# Nanobody variants against a methylated-DNA methyltransferase domain protein

The target is a methylated-DNA-[protein]-cysteine S-methyltransferase DNA binding domain-containing protein from Gammaproteobacteria.

Target sequence: MNPEFREAVYQIIAAIPPGKVSSYGAVARQAGFPHHARFVGRLMSQLPEDTRLPWHRVLRSDRHIALVGTPAGQIQIQRLRDENIPVINDRVPKPYFLVPQ

Starting nanobody, numbered sequentially rather than by an antibody scheme: ELQLVESGGGLVQAGGSLTVSCAASGRTISGPVMGWSRQAPGKERELVAGIFGNGTTIYADTVKGRFTISRDNAKNTLYLQMNSLKPEDTAMYYCAAAVYDKDGEPMTYWGQGTQVTVSG

Predicted complex (target, then binder):
């Protein structure tokens, strides 16, 4: 994987403030590679369990929790709710998105 | 193209055991996050057991100690062994796996489900 892309993705995700969310596509676009959304997802899946990177703040561009029905999705929903971000029918409302999707 | 086909459901007496399987084709299941969820009539779907790419497992409190999730990468198959079954375990059981959509974003792909009915 391109090390410039990886570092950019980490910096962009790290900058998402508590109480706000972004999307895989938005992170890829901000990193300068608008067609690399799947690589954002791959990078996030490779994060260590004790990571401080706020991966839970990255959703699908249709505002759905990406991995509902898996353990990662369950953890993500709980972390969002702990930050007072509502998850309703597996989606986060538009006002919580940092940038347009 | 990924396909997930659950099998092994059926009718079983309370206290019995059952194994449900999820056969994958079109992609390997080594590495992706996967899980088993269930939905009983009139209830919300709930995660029953999950397995991370590194093999770490989690379980819902209601099944802990009775159910075991496992993955056979050579057969490309996910399993759920269910022991000490109770009528409350009656549900449609769904296999789920992480995939990527047309835009490259991750999403859950669901199987069609297999019915488990626990009587008595």
């Amino acid at each position: 994987m391109n090390p410039e892309f990886r570092e950019a993705v980490y910096q962009i995700i790290a900058a998402i403030p508590p109480g706000k969310v972004s999307s895989y596509g938005a992170v890829a676009r901000q990193a300068g590679f608008p067609h690399h959304a799947r690589f954002v997802g791959r990078l996030m899946s490779q994060l260590p369990e004790d990571t401080r990177l706020p991966w839970h703040r990255v959703l699908r561009s249709d505002r759905h929790i990406a991995l509902v029905g898996t353990p990662a999705g369950q953890i993500q929903i709980q972390r969002l709710r702990d930050e007072n971000i509502p998850v309703i029918n597996d989606r986060v409302p538009k006002p919580y998105f940092l940038v347009p999707q | 193209e990924l396909q997930l086909v659950e099998s092994g459901g059926g009718l079983v007496q309370a206290g019995g055991s059952l194994t449900v399987s999820c056969a994958a084709s079109g992609r390997t299941i080594s590495g992706p996050v996967m899980g088993w969820s269930r939905q009983a009539p009139g209830k919300e779907r709930e995660l029953v057991a999950g397995i991370f790419g590194n093999g770490t497992t989690i379980y819902a409190d209601t099944v802990k100690g009775r159910f075991t999730i496992s993955r056979d990468n050579a057969k490309n198959t996910l399993y759920l062994q269910m022991n000490s079954l109770k009528p409350e375990d009656t549900a449609m059981y769904y296999c789920a796996a992480a995939v990527y959509d047309k835009d490259g974003e991750p999403m859950t792909y669901w199987g069609q489900g297999t019915q488990v009915t626990v009587s008595g």

All structures and binding changes described here are computational predictions, not experimental observations.

## Tyr100Phe

Tyr100Phe, in the binder's CDR3, ranks about level with the starting sequence, which remains the working design. Either ring lies against target Arg38, so the hydroxyl appears to add little here. Binder Glu105 loses its hydrogen bond to the backbone of target Gly25, at no evident cost.

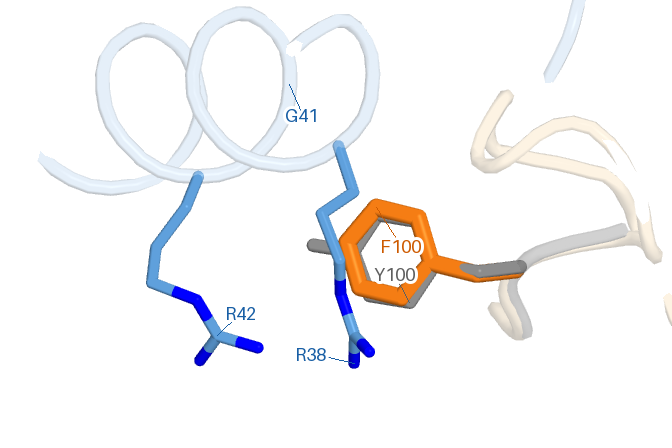
Tyr100Phe beside target Arg38, Gly41 and Arg42, with the old side chain in gray, the new one in orange and target residues in blue. The close-ups each come from a single predicted structure, whose polar contacts are dashed; the discussion ignores those that don't recur across predictions.

## Gly35Glu + Glu105Asp

With Gly35Glu + Glu105Asp, predicted affinity decreases sharply, and the mutant cannot be placed reliably on the target. In the working design, Gly35 of CDR1 grazes target Gly69. Binder Glu105 rests against target Tyr24, Arg60 and Ser61, hydrogen bonding to the Ser61 side chain and the backbones of Gly25 and Ser61. One mutation adds bulk and charge where there may be no room, while the other shortens a well-connected side chain. This pair cannot separate their effects.

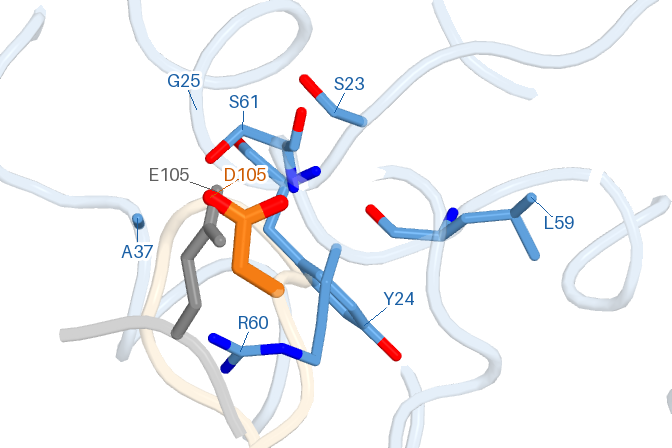
Glu105Asp, overlaid on the earlier design's pose, among target residues including Tyr24, Gly25, Arg60 and Ser61.

## Gly35Asn

Gly35Asn alone ranks far below the working design and yields no dependable bound structure. Asparagine is neutral, so charge is not needed for a large loss at this position. The likely problem is space: glycine, with no side chain, may let the target loop at Gly69 come close. The same crowding could apply to glutamate in the previous mutant.

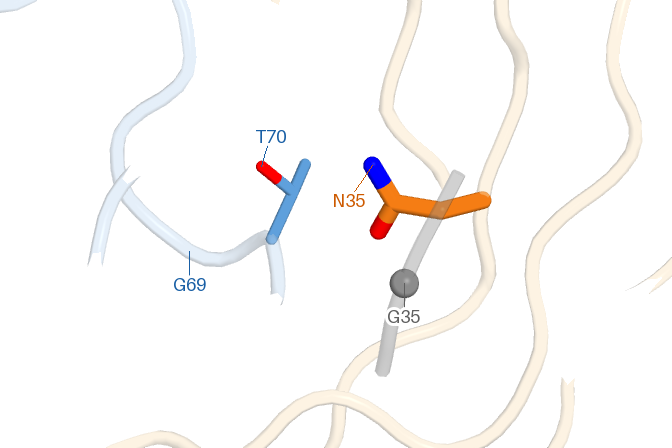
Gly35Asn next to target Gly69 and Thr70.

## Thr108Trp

Predicted affinity falls steeply with Thr108Trp, and the binding geometry becomes uncertain. Binder Thr108 makes a backbone-to-backbone hydrogen bond with target Ala66, while its side chain bonds to the backbones of Ala66 and Val68 and sits against Val68. Tryptophan lacks the hydroxyl and is probably too large to lie so near the target's main chain.

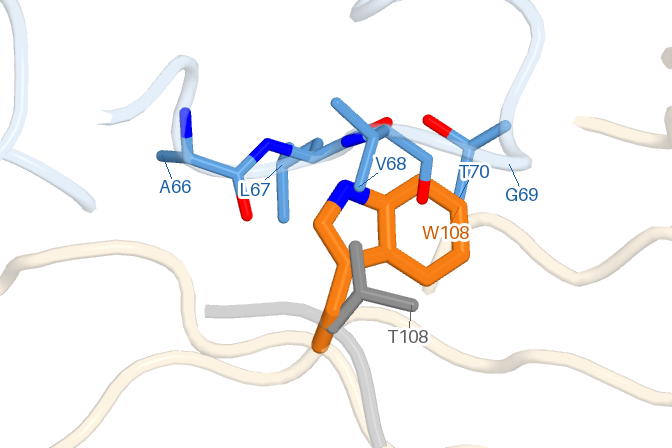
Thr108Trp, overlaid on the earlier design's pose, along target Ala66 to Thr70.

## Glu105Gln + Met107Gly

The CDR3 mutant Glu105Gln + Met107Gly ranks much lower, with no trustworthy pose, so the starting sequence is still the working design. Both original residues touch target Arg60. Glutamine removes a negative charge beside that arginine, and glycine removes the methionine's packing and may loosen the loop. Either mutation, or both, could be responsible.

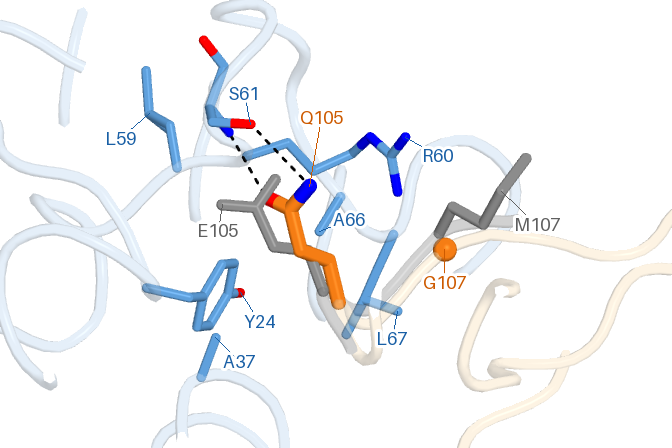
Glu105Gln + Met107Gly near target Tyr24, Arg60, Ser61 and Ala66.

## Ile58Tyr + Met107Arg

Ile58Tyr + Met107Arg increases predicted affinity and becomes the working design. In CDR2, Tyr58 keeps isoleucine's contact with target Pro71 and adds a hydrogen bond to target Gln74. Binder Arg107 lies against target Arg60, as methionine did.

Elsewhere, binder Leu47 shifts from target Gly69 to Pro71, which binder Val33 no longer contacts. Binder Tyr100 gains packing with target Gly41 and a hydrogen bond to the Arg42 backbone. An aromatic ring against proline, with a hydroxyl reaching a nearby amide, is a plausible source of the gain, but neither mutation is tested alone.

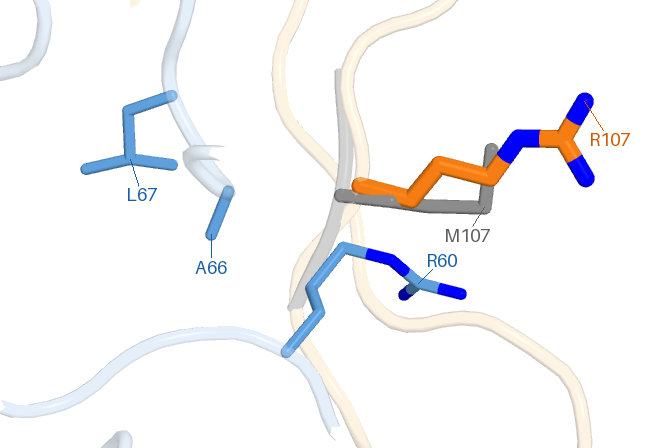
Met107Arg beside target Arg60, Ala66 and Leu67.

## Pro32Leu

Adding Pro32Leu in CDR1 gives a mutant that ranks higher, and it is carried forward. Neither residue makes a lasting contact with the target, so the effect is presumably indirect, perhaps because removing proline lets the loop settle differently.

Binder Val33 regains target Pro71, and binder Phe52 picks up target Ala72. Binder Tyr100 trades its contacts with target Arg38 and Arg42 for Ser45. The hydrogen bond from binder Tyr58 to target Gln74 disappears, which suggests that it is not essential.

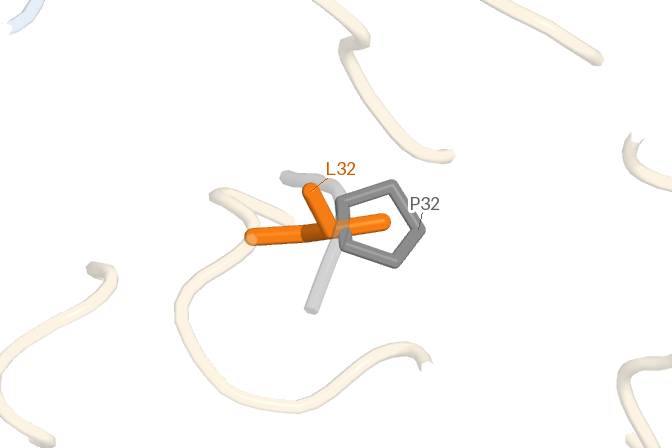
Pro32Leu, with no target residue near enough to be drawn.

## Gly104Thr

Gly104Thr leaves predicted affinity essentially unchanged and is not kept. Binder Gly104 only brushes target Arg38, whereas Thr104 forms a main-chain hydrogen bond with that residue's backbone. A salt bridge also appears between binder Arg45 and target Asp90. The position accepts a side chain, but the added contacts bring no clear advantage.

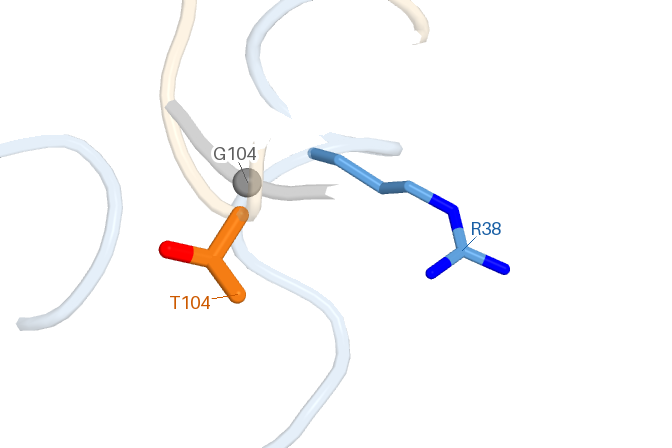
Gly104Thr beside target Arg38.

## Met34Tyr + Phe52Ile

Met34Tyr + Phe52Ile ranks below the working design. Binder residue 34 has only marginal contact with target Thr70 and Pro71 in either form. The clearer change is in CDR2, where Phe52 covers target Pro71, Ala72 and Ile75 but isoleucine reaches only Pro71. Binder Val33 also loses its hold on that proline. Poorer coverage of this nonpolar helical patch may explain the decrease, although Tyr34 could also disturb the nanobody's own packing.

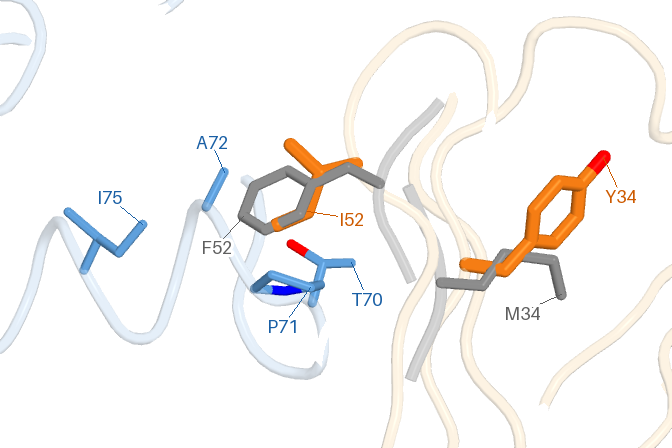
Met34Tyr + Phe52Ile with target Thr70, Pro71, Ala72 and Ile75.

## Phe52Asn + Asp103Leu

Predicted affinity decreases with Phe52Asn + Asp103Leu, and the pair is set aside. The small, polar Asn52 holds no stable contact with the target. Binder residue 103 stays peripheral, skimming target Ala37 and Ser61 instead of Arg38.

Binder Val33 and Ala98 lose target Pro71 and Leu67, respectively. Binder Leu47 regains target Gly69, and binder Tyr100 moves from target Ser45 back to Arg38 and Arg42. Both mutants lacking Phe52 rank lower, which argues for the ring, though each carries a second mutation.

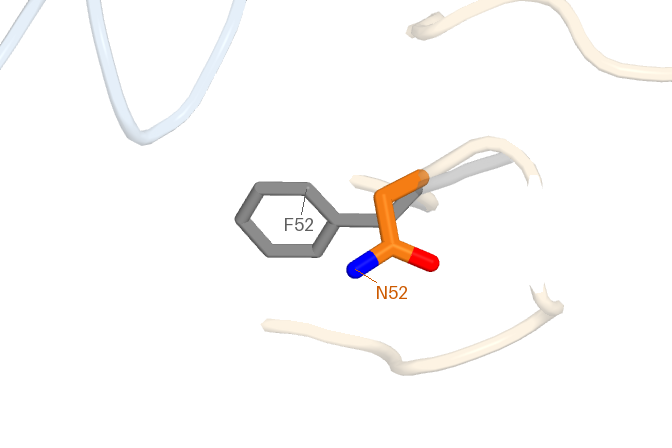
Phe52Asn, with the old binder overlaid on the new pose and no target residue close enough to show.

## Arg107Trp

The Arg107Trp mutant ranks lower, so arginine stays. In the working design, Arg107 makes only glancing contact with target Arg60 and Ala66, while tryptophan packs against Arg60 and His64. Binder Tyr58 also recovers its bond to target Gln74.

Other parts of CDR3 change too: Pro106 loses target Gly41, and Tyr100 exchanges target Ser45 and Leu67 for Arg38 and the Arg42 backbone. The bulky ring may gain local contact at the expense of the fit of the whole loop.

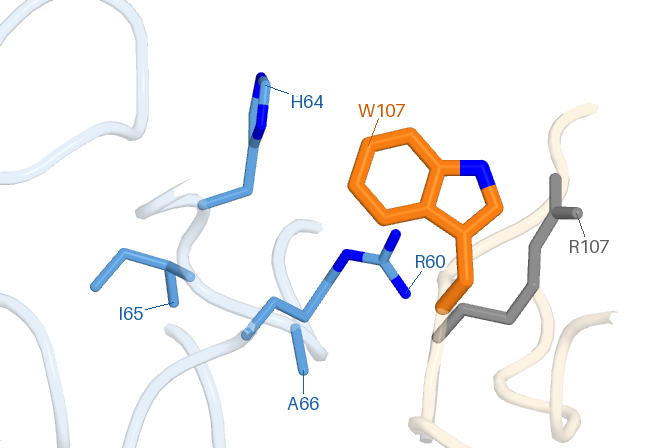
Arg107Trp near target Arg60, His64, Ile65 and Ala66.

## Lys102Gly

Lys102Gly raises predicted affinity and joins the working design. Lysine and glycine alike scarcely reach target Arg38, but hydrogen bonds return elsewhere, from binder Tyr58 to target Gln74 and from binder Glu105 to the target's Gly25 backbone. Removing a positive charge near Arg38 may ease repulsion, or glycine may help CDR3 turn. The contacts do not distinguish these explanations.

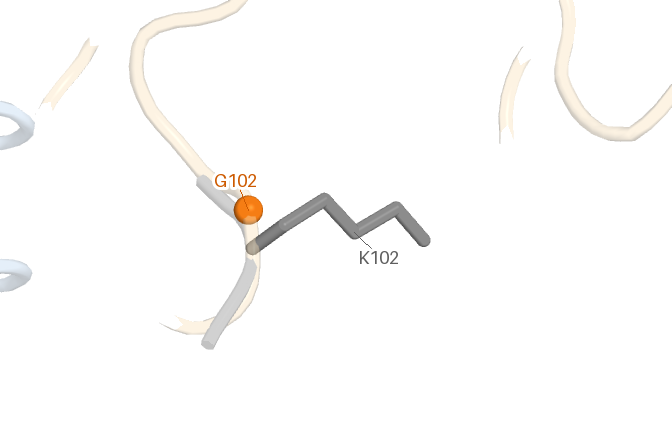
Lys102Gly, with no target residue within drawing distance.

## Gly104Glu + Thr108Ser

Together, Gly104Glu + Thr108Ser rank about the same as the working design, which is retained. Binder residue 104 remains at the fringe of target Arg38. Binder Ser108 reproduces threonine's hydrogen bonds to target Ala66 and Val68 and its packing against Val68, and binder Arg107 settles against target Arg60. A small side chain with a hydroxyl thus seems sufficient at 108, although offsetting effects of the two mutations cannot be excluded.

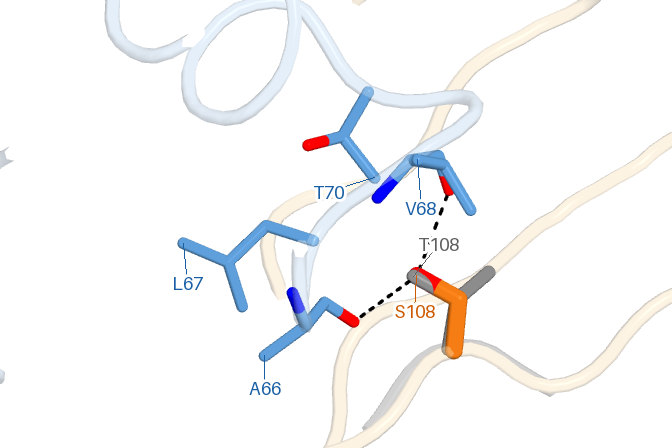
Thr108Ser beside target Ala66, Leu67, Val68 and Thr70.

## Asp103Glu

Predicted affinity holds steady with Asp103Glu, and the mutation is not adopted. Both acids make only fleeting contact with target Arg38, so the extra length does not produce a salt bridge. Binder Asn54 gains a hydrogen bond to target Glu49 without appreciably moving the ranking.

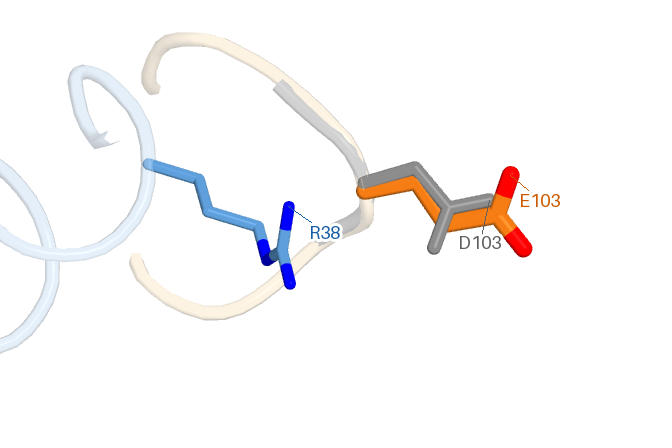
Asp103Glu near target Arg38.

## Glu105Asp

On its own, Glu105Asp ranks lower than the working design. Aspartate still touches target Tyr24 and Arg60 and bonds to the Ser61 backbone. However, it loses the packing against Ser61 and the hydrogen bonds to the Ser61 side chain, the Gly25 backbone and Arg60. Since the charge is the same, glutamate's longer reach probably makes the difference.

The decrease is smaller than for Gly35Glu + Glu105Asp, consistent with an added penalty at binder position 35, although the backgrounds differ.

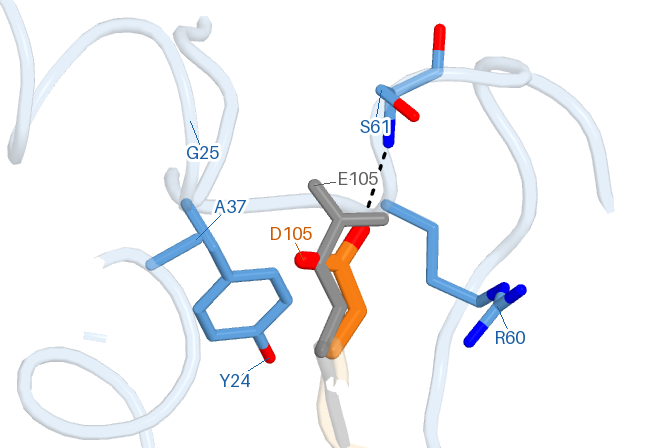
Glu105Asp among target Tyr24, Gly25, Ala37, Arg60 and Ser61.

## Thr108Phe

Thr108Phe brings a large decrease in predicted affinity, and no convincing complex is modelled. Phenylalanine cannot replace threonine's side-chain hydrogen bonds to the backbones of target Ala66 and Val68, and its ring probably crowds that loop. This reading fits both the steep loss with tryptophan and the tolerance of serine.

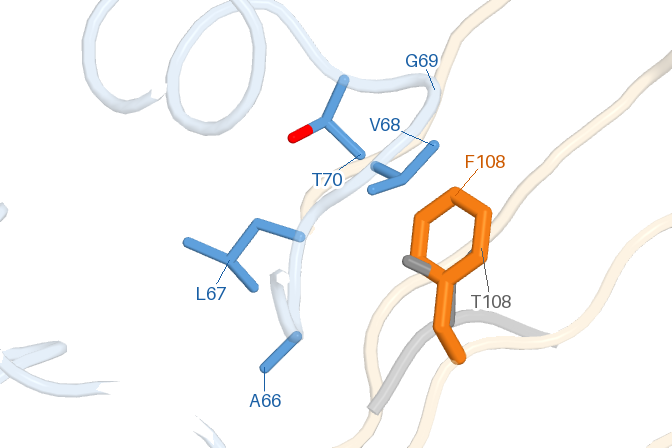
Thr108Phe along target Ala66 to Thr70.

## Pro32Leu + Ile58Tyr + Lys102Gly + Met107Arg

The best design overall carries Pro32Leu + Ile58Tyr + Lys102Gly + Met107Arg. It ranks far higher than the starting nanobody, and its interface is predicted with confidence.

Final sequence: ELQLVESGGGLVQAGGSLTVSCAASGRTISGLVMGWSRQAPGKERELVAGIFGNGTTYYADTVKGRFTISRDNAKNTLYLQMNSLKPEDTAMYYCAAAVYDGDGEPRTYWGQGTQVTVSG

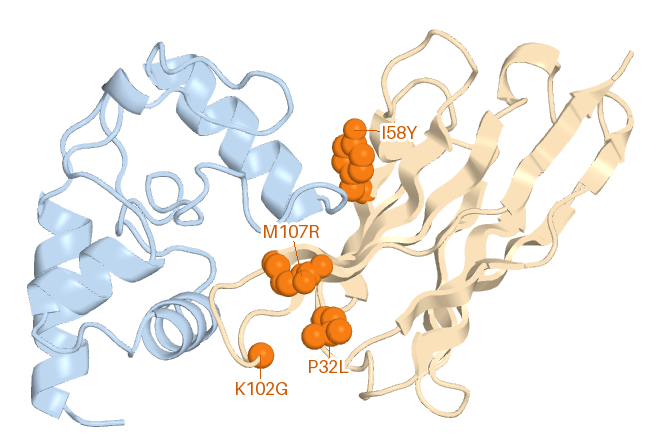
The whole final complex, with the target in pale blue, the binder in pale orange and side chains that differ from the start as orange spheres.

The predictions favor a binder whose CDR3 fits closely against the target's backbone. Position 105 does best with glutamate, which spans target Tyr24, Gly25, Arg60 and Ser61, supported by binder Pro106. Position 108 calls for threonine or serine to bond with target Ala66 and Val68. Binder Ala96, Ala98 and Trp110 line the same target loop, though none is varied here.

Around target Pro71, the predictions favor aromatic residues at binder positions 52 and 58, alongside Val33 and Leu47, with the caveat that the evidence comes from paired mutations. Leucine at 32 and glycine at 102 raise predicted affinity with little or no direct contact, and arginine is preferred to tryptophan at 107. There is more latitude at 100, which accepts tyrosine or phenylalanine, at 103, which accepts either acid, and at 104.

The changes to avoid, on these predictions, are adding a side chain at binder Gly35, placing a large ring at 108, shortening Glu105 and, probably, giving up the ring of Phe52.